Mutating a minibinder against a Thermococcus barophilus protein

The target is a polymerase nucleotidyl transferase domain-containing protein from Thermococcus barophilus.

Target sequence: MKDYKKIAEEFGREVSKLLGDQLVKVILFGSVARGKERENSDIDVLIIVRDNSWKIQQDVSGIVLKYLIKYGVYISVKVVTEEEFEIMRDMHSSFYHEVFREGIRIA

Starting binder sequence: SIEEAVKEAEEAIKKIKDELKEEVKNRSIDPDDPEDKKFIAALKNKVFAHQQLRQELLMLAMLLDFNQ

This is the structural model for those sequences.
């Protein structure tokens, strides 16, 4: 079985290199973060940025495809700004709770 | 209903992901081959569309949580 956490950490470093100062953090969550991944699991990743532009989303999609080609692994990414993530926190959303309790910062 | 729309979107999102995985699995991709470059560009557009749909669904799901 693929080492999904190691792949996620590699992805996080590549995102950090690409986004530079626009990156706030990269958080792994979901089954891989819980250590419950199975063969063919997706890797769930939250990317928090200062400003979310169309270019950033395009660039991230390029890396997602690169990892799909290289490893056969789909990295399910959500890109949000710090402000959007704070709104999710203040709303006590189910998504925020999952990320906050289980998430592992990987960049 | 919003709940039905969310479920339908989740199903569509999963189907798109499964199609993407199959397209890549069934093809030896050379990034320098002109035909593969066109294929990669089309896949990237699909990945981008998929990610946008997932982000819209996240916002919609949060609105459901807020109203509960």
């Amino acid at each position: 079985m693929k080492d999904y956490k190691k792949i996620a950490e590699e992805f996080g470093r590549e995102v950090s290199k690409l986004l530079g100062d626009q990156l706030v953090k990269v958080i792994l969550f979901g089954s891989v973060a819980r250590g419950k991944e199975r063969e063919n699991s997706d890797i769930d990743v939250l990317i928090i940025v200062r400003d979310n532009s169309w270019k950033i989303q395009q660039d991230v999609s390029g890396i997602v495809l690169k990892y799909l080609i290289k490893y056969g692994v789909y990295i399910s990414v959500k890109v949000v700004t710090e402000e959007e993530f704070e709104i999710m926190r203040d709303m006590h959303s189910s998504f925020y709770h999952e990320v906050f309790r289980e998430g592992i910062r990987i960049a | 209903s919003i709940e039905e729309a969310v479920k339908e979107a989740e199903e569509a999102i999963k189907k798109i992901k499964d199609e993407l995985k199959e397209e890549v699995k069934n093809r030896s991709i050379d990034p320098d081959d002109p035909e593969d470059k066109k294929f990669i560009a089309a896949l990237k557009n699909k990945v981008f569309a998929h990610q946008q749909l997932r982000q819209e669904l996240l916002m919609l799901a949060m609105l459901l949580d807020f109203n509960q």

All structures and outcomes here are computed predictions, and none has been tested by experiment.

The first trial takes the starting binder as the template and makes L20S in its first helix, where the leucine only grazes the target's L68 and Y74. Predicted affinity for the target after L20S: reduced. Serine stays near L68 but no longer reaches Y74. Leucine may support the helix or shield this hydrophobic patch better than a small polar residue can.

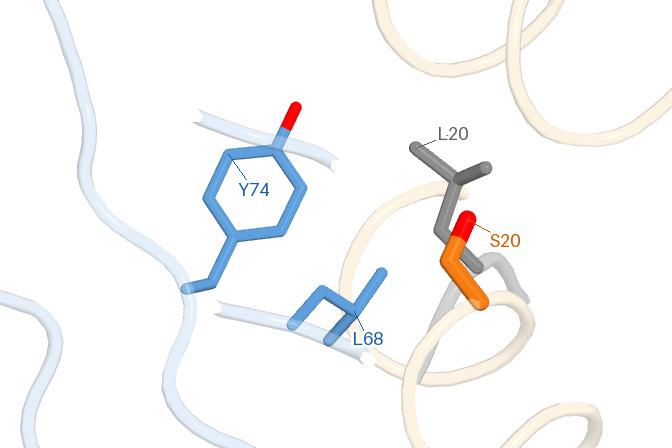
L20S beside the target's L68 and Y74, with the old side chain gray, the new one orange and target residues blue. Each close-up shows one of several predicted models, with close polar atoms joined by dashes; the text follows the consensus of the predictions, so the two can differ.

Next comes F48L in the second helix, where the phenylalanine lies against the target's W54, Q57, Q58 and S61. Applied to this binder, F48L is predicted to be neutral for binding. Leucine keeps these contacts except for Q58, so an aromatic ring seems dispensable. The template stays the same.

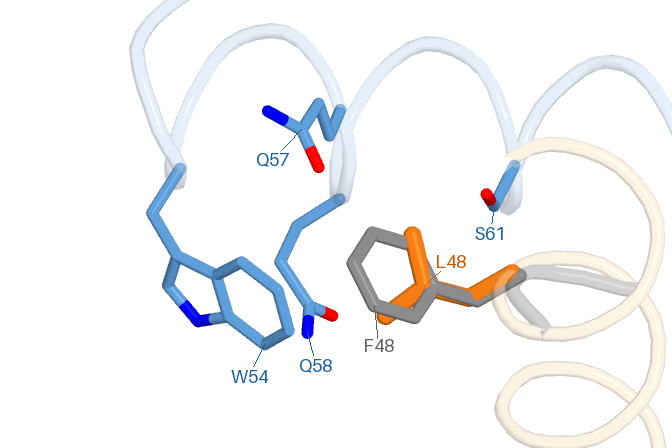
F48L with the target's W54, Q57, Q58 and S61.

L43F and M62N are tried together. The binder's L43 rests on the target's L65, and its M62 on the target's M88 and M91. Honestly, the double mutant looks like a step backward in the prediction. Phenylalanine adds a contact with L68, while asparagine leaves the methionines and hydrogen bonds to S93. Giving up hydrophobic packing is a plausible cost, but neither mutation is isolated.

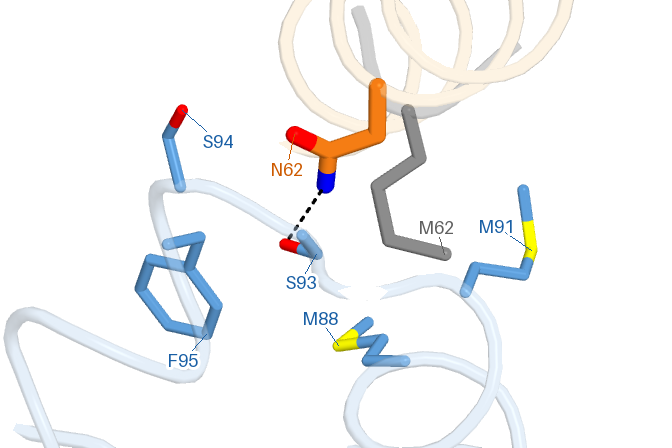
M62N with the target's M88, M91, S93, S94 and F95.

Another pair is K17L with V47L. The lysine forms a salt bridge with the target's D42 and touches Y74, while the valine sits against the target's S61, V64 and L65. The pair probably leaves the binder holding the target far less tightly, as predicted. No reliable bound arrangement emerges, so there are no new contacts to inspect. Lost charge pairing and crowding at position 47 could both contribute.

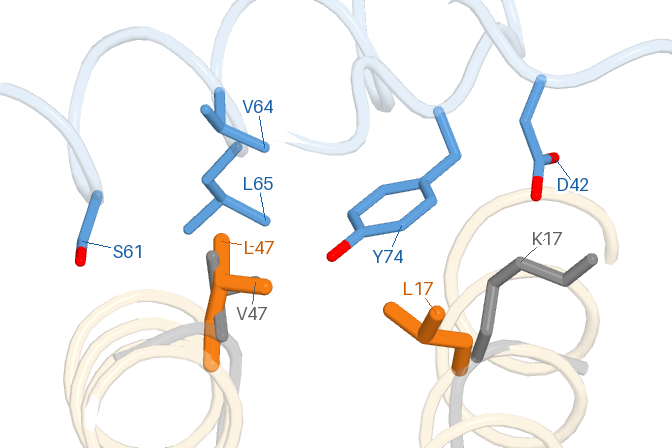
K17L and V47L with the target's D42, S61, V64, L65 and Y74.

F48M returns to the ring lying on the target's W54, Q57, Q58 and S61. With F48M, the modelled binder appears to bind just as tightly. Methionine keeps W54, Q58 and S61 and lets go of Q57. As with leucine, a sizeable hydrophobic side chain seems sufficient, and the template retains F48.

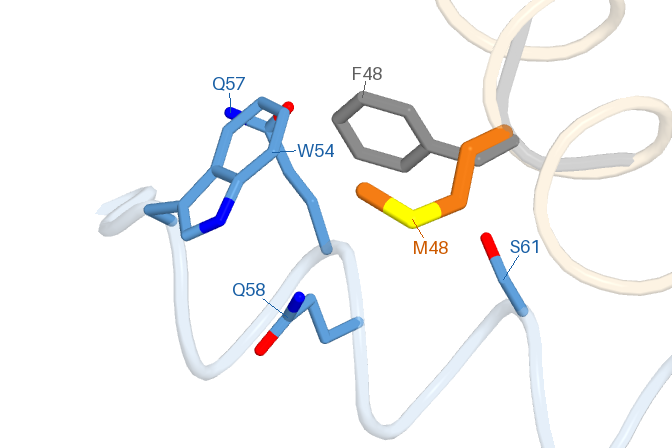
F48M with the target's W54, Q57, Q58 and S61.

H50E replaces a second-helix histidine that touches the target's Y74 and hydrogen bonds to it. The H50E mutation boosts predicted affinity for the target. Glutamate keeps both interactions, and the binder's Q51 now leans on the target's S61, although a few contacts elsewhere fade. A carboxylate may be a better acceptor for the tyrosine hydroxyl, but the contacts alone do not explain the gain. H50E joins the template.

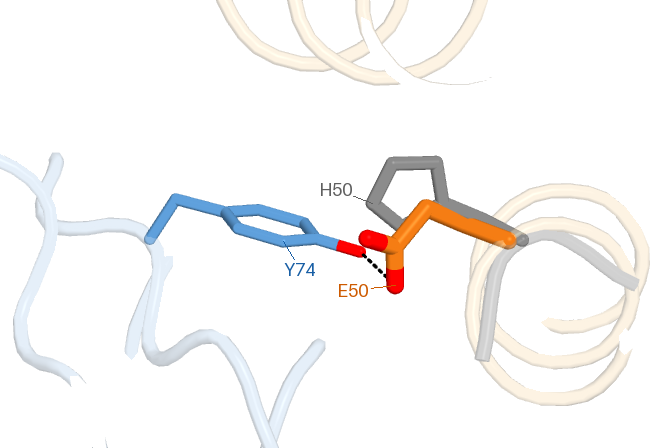
H50E beside the target's Y74.

Q51L changes the neighboring glutamine, which in this template hydrogen bonds to the side chain and backbone of the target's S61. Predicted affinity after Q51L: improved. Leucine gives up those bonds and nestles against the target's Q57. A polar group must shed water to enter an interface, so its hydrogen bonds may be worth less here than nonpolar packing. Q51L is carried forward.

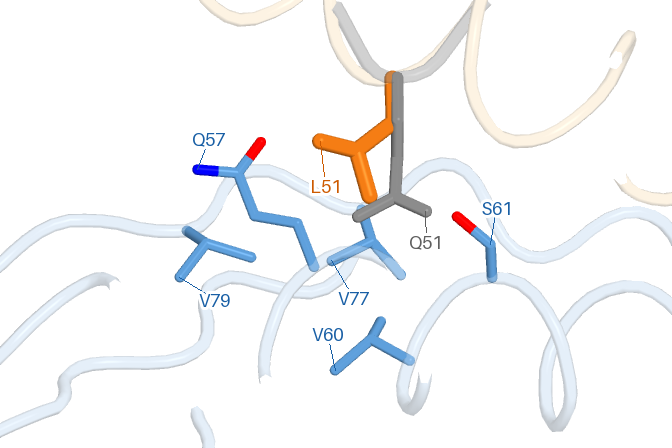
Q51L with the target's Q57, V60, S61, V77 and V79.

V47W puts the largest side chain where valine meets the target's S61, V64 and L65. Applied to the template, V47W is predicted to be strongly detrimental to binding. The binder has no convincing placement on the target. The likely reason is that valine sits close against a target helix, leaving no room for an indole ring.

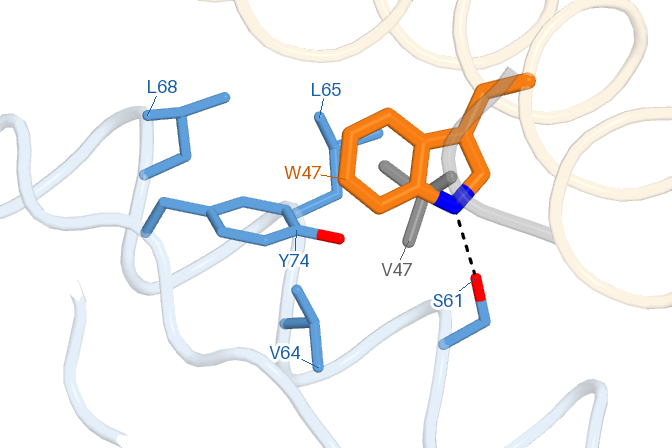
V47W with the target's S61, V64, L65, L68 and Y74.

M62I changes the methionine resting on the target's M88 and M91. Honestly, the modelled M62I mutant looks like a wash. Isoleucine touches the same residues, suggesting that this patch accepts hydrophobic side chains of different shapes. The template keeps M62.

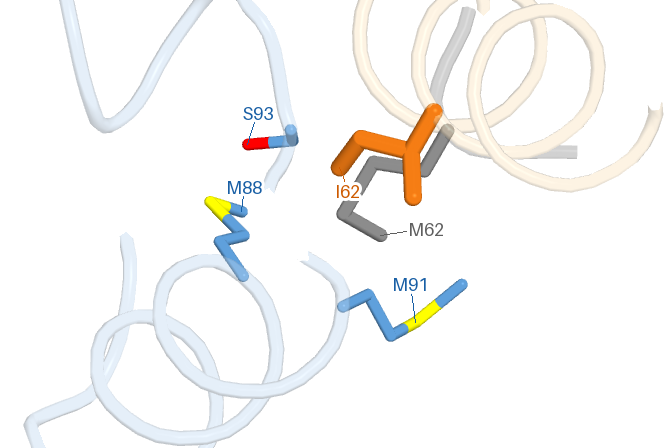
M62I with the target's M88, M91 and S93.

K44Y replaces a second-helix lysine lying over the target's G62. Going by the prediction, K44Y probably leaves the binder holding on just as tightly. Tyrosine covers S61 and G62 and hydrogen bonds to the backbone of Q58. These added contacts bring no clear benefit, so the mutation is not kept.

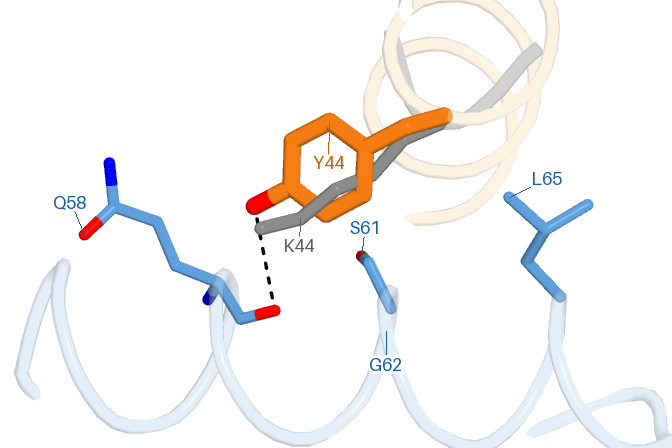
K44Y with the target's Q58, S61, G62 and L65.

F66A trims a phenylalanine near the binder's C-terminus that leans on the target's M91. With F66A, the binder appears to bind just as tightly in the prediction. Alanine hardly reaches M91, which suggests that this peripheral contact contributes little. The template is unchanged.

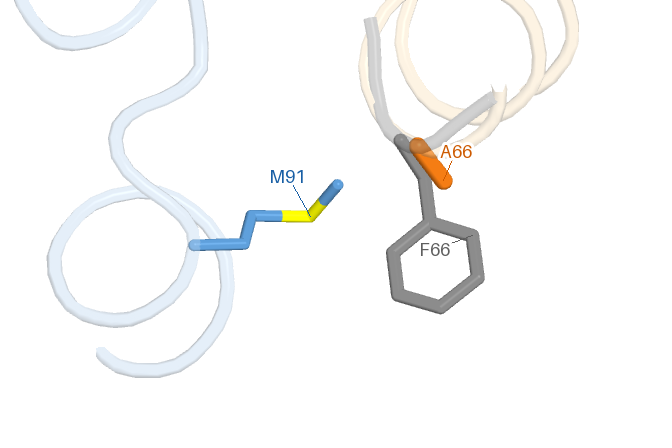
F66A beside the target's M91.

Q55T is now combined with M62I. The binder's Q55 touches the target's V79 and hydrogen bonds to its backbone, while M62 rests on M88 and M91. Together the mutations compromise predicted affinity. Isoleucine keeps the methionine contacts and adds S93, but threonine loses the hydrogen bond and only brushes V79. Since M62I alone is neutral, Q55T is the likely cause: threonine seems too short to reach the target's strand.

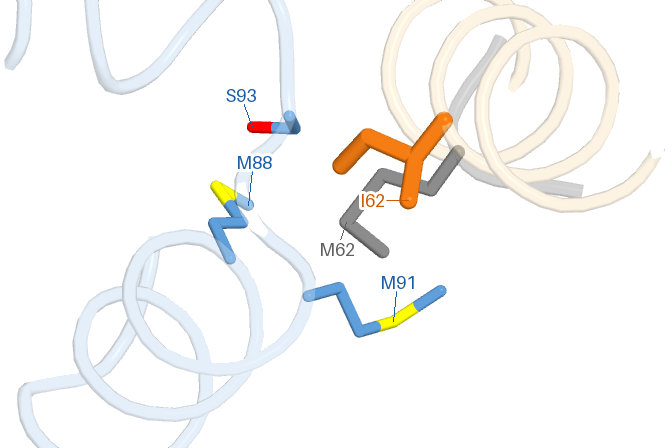
M62I, from the Q55T and M62I pair, with the target's M88, M91 and S93.

F48Y and E50R come together. The binder's F48 lies on the target's W54, Q57, Q58 and S61, and E50 hydrogen bonds to Y74. Predicted affinity after both mutations: reduced. Tyrosine keeps those contacts except S61, and arginine touches Y74 without the hydrogen bond. Losing that bond and reversing the charge may be the cost, especially as position 48 tolerates other changes, but this trial cannot separate the two.

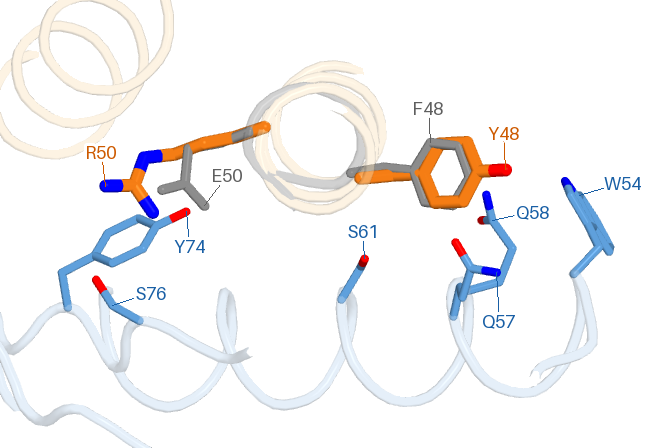
F48Y and E50R with the target's W54, Q57, Q58, S61, Y74 and S76.

K44L revisits the lysine over the target's G62. On this template, K44L is predicted to be neutral for binding. Leucine shifts its contact to the target's S61. With lysine, tyrosine and leucine faring alike, the position seems permissive, and K44 stays.

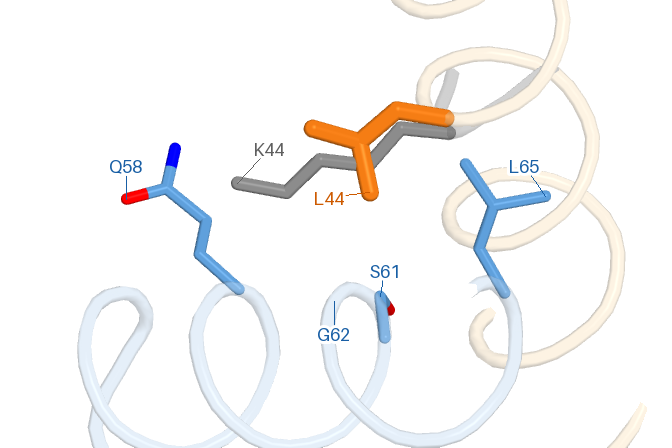
K44L with the target's Q58, S61, G62 and L65.

V47L is now tried alone, slightly enlarging the valine that meets the target's S61, V64 and L65. Honestly, the V47L mutant looks like a step backward in the model. Leucine keeps V64 and L65 but loses S61, as does the binder's F48, and the binder's L20 comes away from Y74. The extra bulk may nudge the helices apart, consistent with the larger penalty for tryptophan. The milder loss than with K17L and V47L together hints that K17 matters too, though the templates differ.

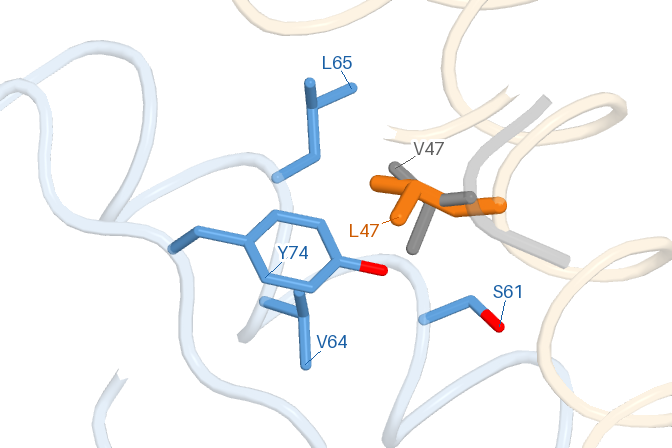
V47L with the target's S61, V64, L65 and Y74.

R54S is paired with D65E in the second helix. The arginine hydrogen bonds to the target's S76 but sits close to the positively charged K78, and the aspartate hydrogen bonds to the side chain and backbone of the target's S94. In the prediction, the pair probably leaves the binder holding the target more tightly. Serine hydrogen bonds to K78, and the binder's K17 takes over the bond to S76. Glutamate keeps the S94 bonds and also lies against S93 and S94. Relief of charge repulsion and longer reach could each help, and both mutations enter the template.

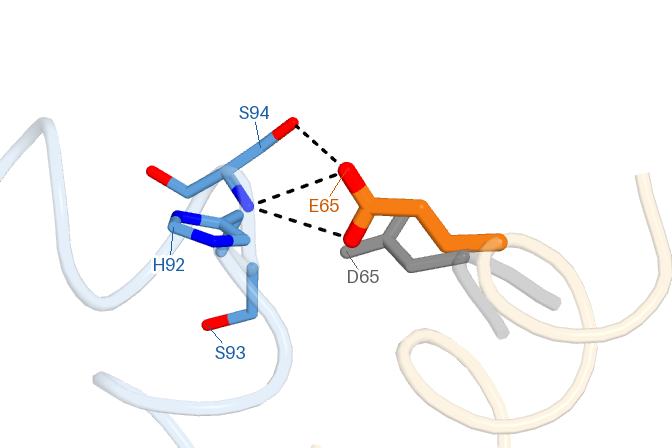
D65E with the target's H92, S93 and S94.

P31L changes a proline in the binder's loop that has no lasting contact with the target. With P31L, the modelled binder appears to bind just as tightly. Leucine reaches the target's I69, but a contact at the rim may bury too little surface to matter. The template keeps P31.

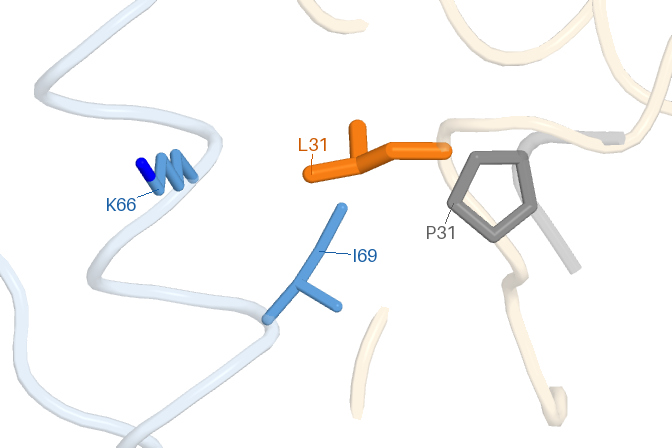
P31L with the target's K66 and I69.

The best design overall carries H50E, Q51L, R54S and D65E. It is predicted to bind far better than the starting binder, with a confidently modelled interface.

Final binder sequence: SIEEAVKEAEEAIKKIKDELKEEVKNRSIDPDDPEDKKFIAALKNKVFAELQLSQELLMLAMLLEFNQ

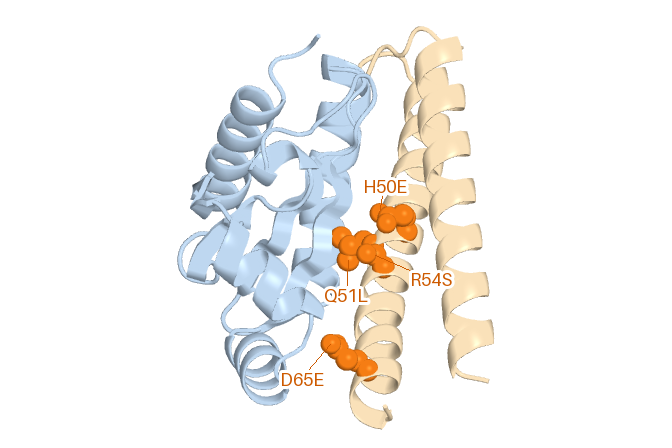
The final complex, with the target pale blue, the binder pale orange and the side chains that differ from the start as orange spheres.

Against this target, the predictions favor a binder whose second helix combines close hydrophobic packing with well-placed hydrogen bonds. Binder position 47 suits a compact valine against the target's S61 and V64, position 51 a leucine against Q57, and position 48 a sizeable hydrophobic residue beside W54. Glutamate at 50 is the preferred partner for the target's Y74, and glutamine at 55 reaches the backbone of V79. Serine at 54 by the target's K78 and glutamate at 65 by S94 are favored as a pair. The binder's untested L58 and a methionine or isoleucine at 62 cover the hydrophobic patch around the target's M88. On the first helix, the best design retains L20 beside the target's Y74, with K17 and the untested K21 pairing with D42.

The predictions argue most clearly against extra bulk at binder position 47 and against serine at 20. Less certainly, since these come from paired mutations, they disfavor a shorter side chain at 55, asparagine at 62, leucine at 17 and positive charge at 50 or 54. Binder positions 31, 44 and 66 tolerate the changes tried, and added contacts at 31 or 44 bring no predicted gain.